# Reading a nanobody's interface with an NYN domain

The surface this nanobody covers is mostly helical, with exposed hydrophobic side chains bordered by acids and lysines. It belongs to an NYN domain-containing protein from Brassicaceae. Every structure and outcome here is computed, and none is measured in an assay.

The target: MSAFPGDYAAAETGIFWDIEDCKIDVDLNASQVLQNIKLTISRAGHHGTVSIRAYGDMTGHEFPSEGIKLNHFPAGERYARHSKMLEDIIAWSAEHPQPSNLMLIMKDTSPDFIEVVQLLKSKKNYMFHIVQPGSGFGRA

The starting nanobody: EVQLVESGGGVVQPGGSLRLSCVASRIIVRLNIVAWYRQTPGNQRDWLATILPSGSTRYADSVKGRFTVSRDNAKNTVYLQMNSLRPEDTALYYCRDLVGGYWGQGTLVTVSS

Backbone model:
């Protein structure tokens, strides 16, 4: 069954952000980037509940205490944080109906990520937004 | 209405092994991303392992090295091999298809001397 555009407008959005792959620009702080991510989602027509998860080295960043779930990993442990991201995406999908929106803010997906994305698109009509480094990520 | 069926539970001594199976109750239902969970009375279901259609696997730290999840896609079946069982592994074991959201009824595993 296909979903209609209006179905995605009210659907929940899950955001999974690798802060090492897609860093906070030097002239911005974490709160500004989070606000800009939410604006990007709203401008894309998605107005449902937003859940944000960040992964990476949280040292030296001041994230808000609410509105984001932080998963600390030393910066060099890319495999570990990507594995946790994938586990969290799968777990999130098990609790969320179709349609749903997922935004992946990360670099270079593994074959496991590709497999999960394709399954969720084809079997649950999830919409995916993939954000790469250098895409103007986090800016107004 | 679509259900999964777990089997292979039973009573075993500490250090023993069991192999659980997970199948769909309807032949037309294909298993996708399958996870195993366990539950003791009064507690939440604990995630143990996940397997993708490709055979790629992930494990909770509590069972890593002792439990192995596998699948036979031709038989539309997922397995959980449990080795070096301990009394704390006593629980009701469930499988779930994470794409369809289907649960099984559970199969009881008891590890006691």

Numbering runs sequentially along each chain, not by an antibody scheme. Mutations are always in the binder, and each variant is built on the best design so far.

## P53L/V99P

Binder P53, in CDR2, rests on target L119, while V99, in CDR3, lies against target K123 and K124. Does P53L/V99P weaken or strengthen the predicted grip?

Neither: it is essentially unchanged, and we keep the starting design. L53 makes a backbone hydrogen bond to target E115, and P99 adds target L119 to the two lysines, but binder L52 loses target V116. Gains and losses may cancel.

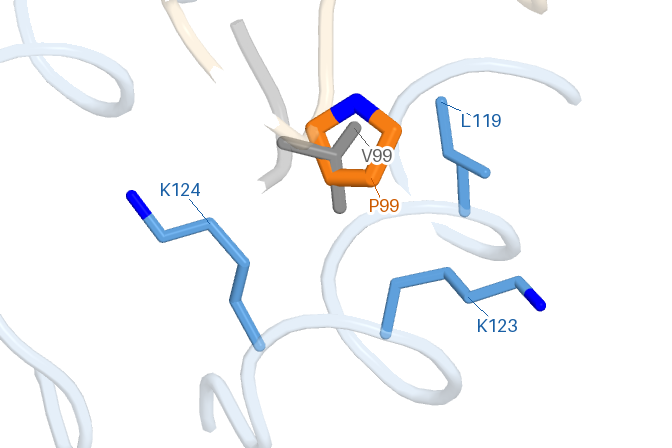
V99P beside target L119, K123 and K124, with the old side chain gray, the new one orange and target residues blue. Each close-up shows one of several predicted models, with close polar atoms joined by dashes; the discussion ignores those that don't recur across predictions.

## P53K/V99P

Take the same positions, P53 on target L119 and V99 on the target's lysines. Should we expect P53K/V99P to bind better or worse?

Far worse, with no reliable binding pose. Since P99 was tolerated alongside L53, suspicion falls on K53, which would bring a charge to a hydrophobic contact.

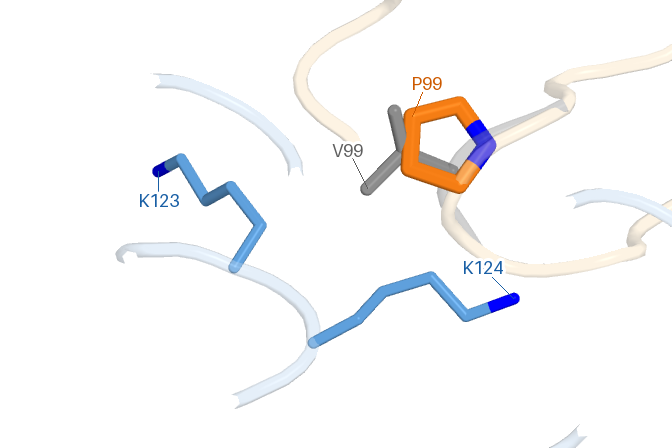
V99P laid onto the earlier pose, with target K123 and K124.

## L52W

Binder L52, in CDR2, sits against target D112, E115 and V116. How does L52W change predicted affinity?

It probably lowers it sharply, and the binder finds no convincing placement. The indole ring may be too large for the space leucine fills.

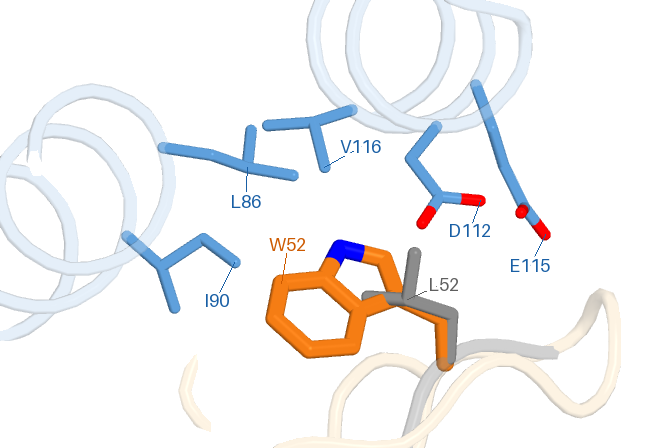
L52W laid onto the earlier pose, with target L86, I90, D112, E115 and V116.

## P53A/R58W

Binder P53 covers target L119, and R58, also in CDR2, touches target L86 and forms a salt bridge with D112. Would P53A/R58W lose grip in the prediction?

Yes, a great deal, and no dependable pose remains. Losing proline's rigidity or swapping the salt bridge for a bulky ring could each be responsible.

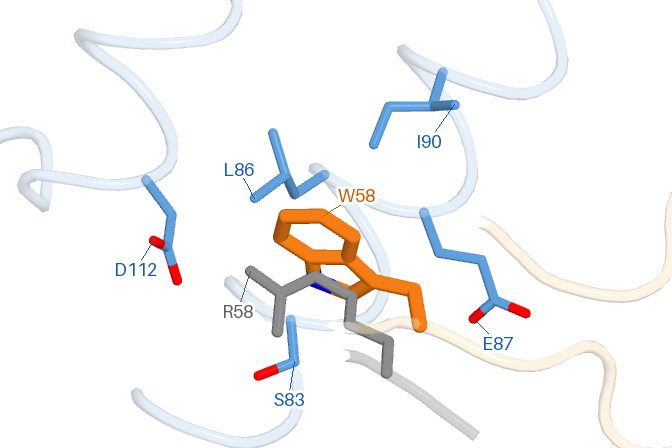
R58W with target S83, L86, E87, I90 and D112.

## L31D/V99I

Binder L31, in CDR1, has no lasting contact with the target, while V99 meets target K123 and K124. Would L31D/V99I hurt modelled binding?

No, it should help, and both mutations carry forward. D31 grazes target K123, and I99 leans on that lysine while making a backbone hydrogen bond to K124. An acid near lysines and a longer hydrophobic side chain are both plausible gains, but we cannot separate them.

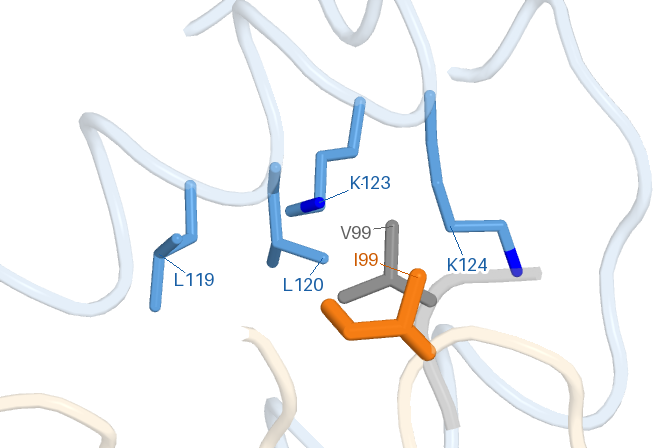
V99I with target L119, L120, K123 and K124.

## L52T/I99K

Binder L52 lies on target D112, E115 and V116, and I99 engages the target's lysine pair. Is L52T/I99K predicted to weaken or strengthen the grip?

To weaken it greatly. T52 offers only a hydrogen bond to target E115, and K99 just brushes target A94 and K123. Binder I33 and L98 gain hydrophobic contacts, but T50 and S56 lose hydrogen bonds to target E87 and D112. Lost packing at 52 and like charges meeting at 99 may both contribute.

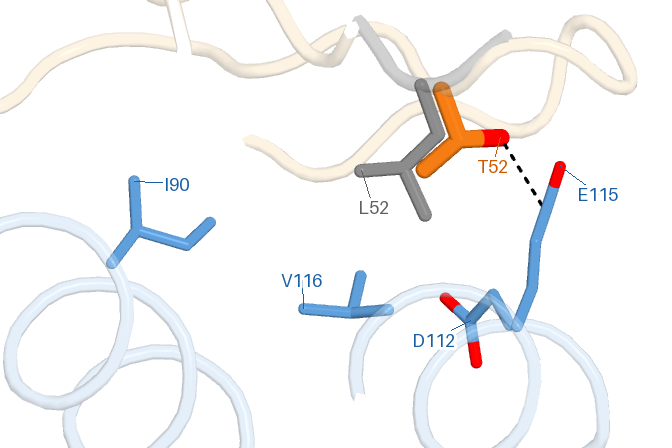
L52T with target I90, D112, E115 and V116.

## R58H/R96Y

In the best design so far, binder R58 hydrogen-bonds to target S83 and S110, touches L86 and pairs with D112. Binder R96, in CDR3, forms a salt bridge with target E95. Is R58H/R96Y expected to bind better or worse?

Worse. H58 retains target L86 and hydrogen-bonds to D112, and Y96 meets target A94, but both salt bridges are gone. The pose shifts, with binder I33 leaving target I90, and Y37 and W47 losing hydrogen bonds to target E87. That wider disturbance may explain the drop.

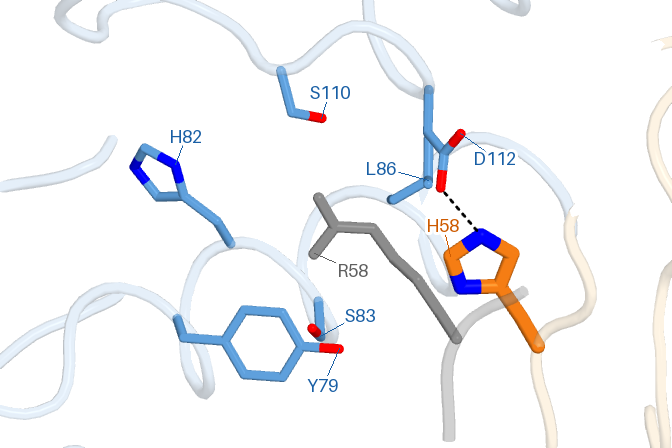
R58H with target Y79, H82, S83, L86, S110 and D112.

## R58F/L98V

Binder R58 still spans target S83, L86, S110 and D112, while L98, in CDR3, rests on target I90. What does R58F/L98V do to computed affinity?

It probably raises it, and we keep both mutations. F58 lies against target S83 and L86, and V98 stays on I90. Binder N32 gains a hydrogen bond to target K123 and I99 reaches target L120, though T50 loses its bond to target E87. The salt bridge with D112 appears dispensable. A phenyl ring may suit the target's leucine, but neither mutation is tested alone.

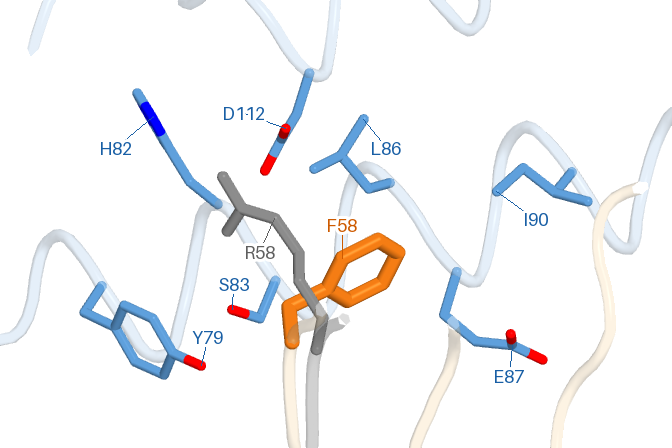
R58F with target Y79, H82, S83, L86, E87, I90 and D112.

## S54A

Binder S54, in CDR2, hydrogen-bonds to target E115 through both backbone and side chain. Would S54A loosen the modelled grip?

Yes, so serine stays. A54 keeps only the backbone bond, and binder Y37 and W47 lose their bonds to target E87. New contacts from binder P53 and I99 apparently cannot compensate for removing a hydroxyl well suited to a carboxylate.

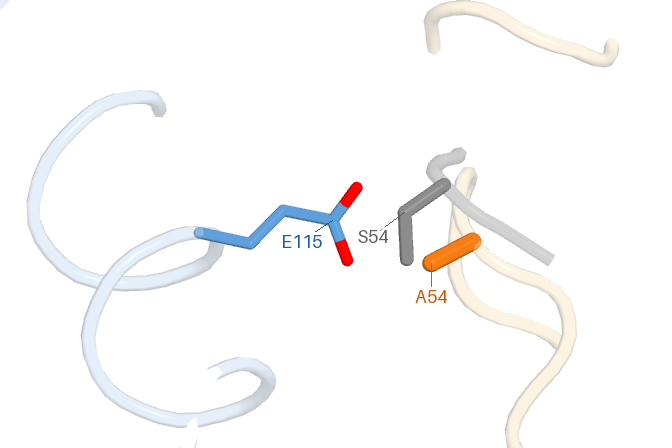
S54A with target E115.

## R96D

Binder R96 now only skims target A91, A94 and E95. Would R96D hurt predicted binding?

Yes, it would. D96 makes no consistent contact. Losing such light contacts explains little, but an acid near target E95 may be repelled where arginine was attracted.

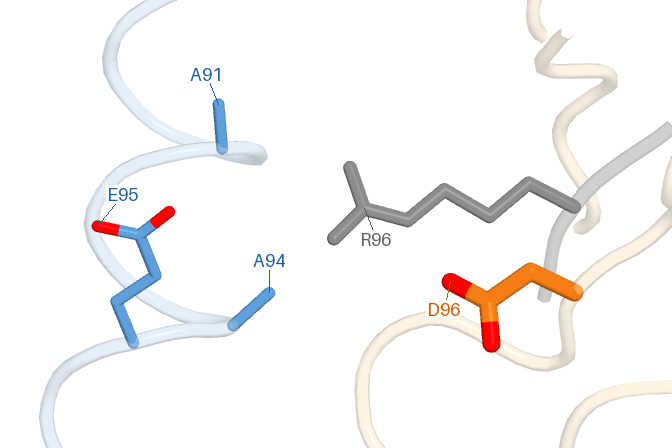
R96D with target A91, A94 and E95.

## L52Y/S54R

Binder L52 nestles against target D112, E115 and V116, and S54 bonds to E115. Does L52Y/S54R weaken or strengthen the computed grip?

It weakens it severely, leaving no trustworthy pose. Arginine could in principle pair with the target's glutamate, but both replacements are larger and may crowd this part of CDR2.

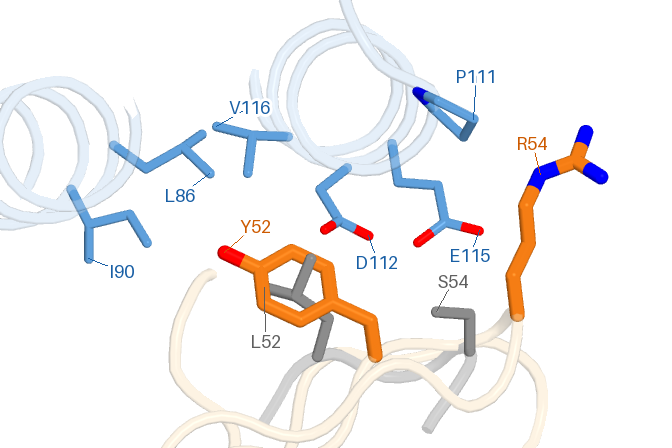
L52Y/S54R with target L86, I90, P111, D112, E115 and V116.

## I99W

Binder I99 touches target L120, K123 and K124. Should I99W bind better or worse in the model?

Better, and it joins the best design so far. W99 keeps those contacts, extends to target I90, S93, A94 and L119, and hydrogen-bonds to S93 and the backbone of I90. Binder D31 gains a backbone bond to target K123, while N32 and Y37 each lose a hydrogen bond. The indole likely succeeds by filling a broad, largely hydrophobic hollow while offering an NH for hydrogen bonding.

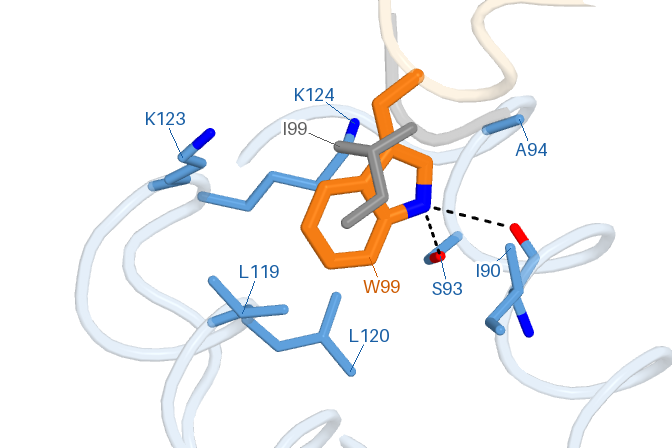
I99W with target I90, S93, A94, L119, L120, K123 and K124.

## L52I

Binder L52 still contacts target D112, E115 and V116. How does L52I, a swap between isomers, change predicted affinity?

It probably lowers it steeply. I52 meets the two acids but misses target V116. The position seems to demand leucine's shape, since isoleucine is just as large but branches nearer the backbone. One lost contact does not fully explain so large a fall.

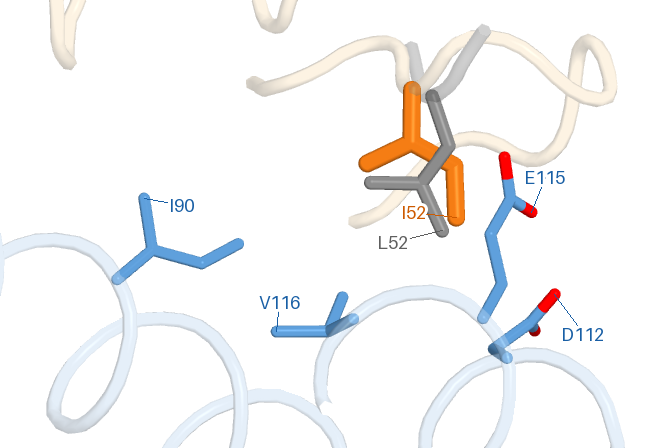
L52I with target I90, D112, E115 and V116.

## L52N/P53W

Binder L52 and P53 together cover target D112, E115, V116 and L119. Would L52N/P53W be expected to lose grip?

Yes, heavily, with no credible pose. Asparagine resembles leucine in outline but is polar, and tryptophan is far bulkier than proline. Either could spoil the fit.

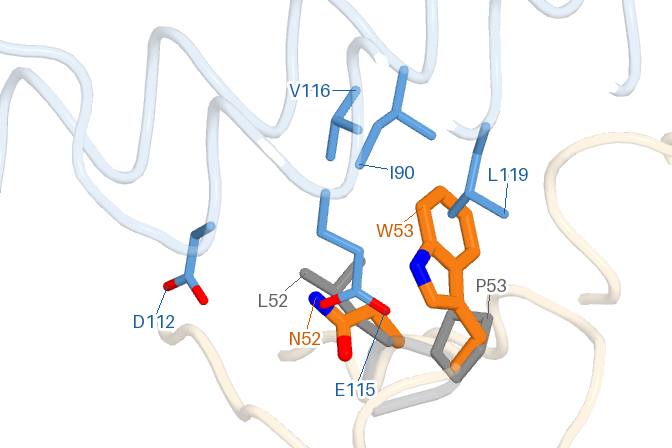
L52N/P53W laid onto the earlier pose, with target I90, D112, E115, V116 and L119.

## F58M/W99P

Binder F58 lies on target S83 and L86, and W99 reaches from target I90 across to K124. Would F58M/W99P hurt modelled binding?

Yes, badly. M58 keeps only target L86, and P99 only L119, K123 and K124. Binder R96 regains its salt bridge, but Y59 and D61 lose target Y79 and A80. Proline at 99 was tolerated in a variant of the valine-bearing start, so the cost here may reflect how much tryptophan supplied, though M58 may share the blame.

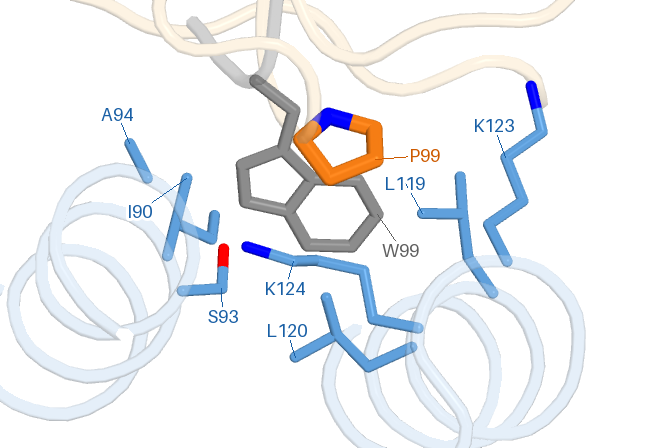
W99P with target I90, S93, A94, L119, L120, K123 and K124.

## S56A

Binder S56, in CDR2, hydrogen-bonds to target D112. Does S56A weaken or strengthen the predicted grip?

Neither: it is about the same, and serine is retained. A56 only grazes target D112 and E115. Unlike the hydroxyl at 54, this one seems to add little, perhaps because water can replace it.

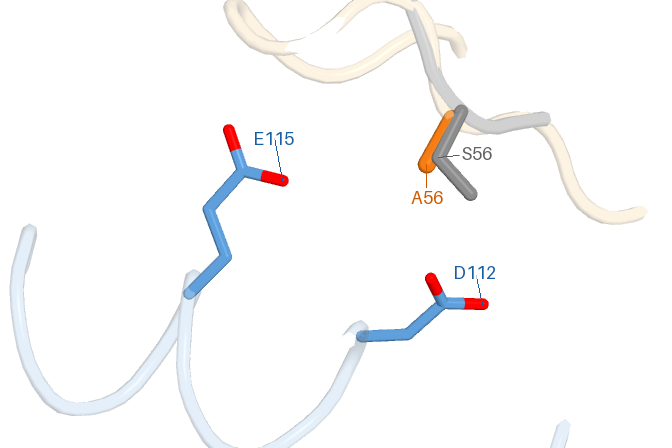
S56A with target D112 and E115.

## What this target wants

The best design overall carries L31D/R58F/L98V/V99W. It has a confidently modelled interface and is predicted to bind far better than the start.

Its sequence: EVQLVESGGGVVQPGGSLRLSCVASRIIVRDNIVAWYRQTPGNQRDWLATILPSGSTFYADSVKGRFTVSRDNAKNTVYLQMNSLRPEDTALYYCRDVWGGYWGQGTLVTVSS

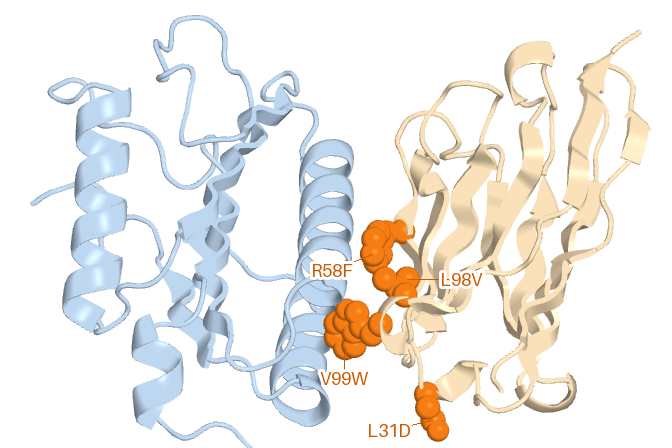
The final complex, with the target pale blue, the binder pale orange and side chains that differ from the start as orange spheres.

The predictions favor tryptophan at binder position 99, between target I90, A94, L119, L120 and the lysines. In CDR2 they favor leucine at 52 against target V116 and serine at 54 for target E115, whereas the hydroxyl at 56 looks optional. Binder F58 over target L86, V98 on target I90 and D31 near target K123 belong to the favored design, though each arrived with another mutation. Binder I33 and P53 supply further hydrophobic cover, and framework W47 meets target S83 and E87.

The predictions argue against reshaping L52, removing the hydroxyl at 54 or placing an acid at 96. Less certainly, they disfavor lysine at 53 or 99 and tryptophan at 53 or 58. Bulk appears welcome where this target leaves room for it, at 99, while the CDR2 contact calls for a precise fit.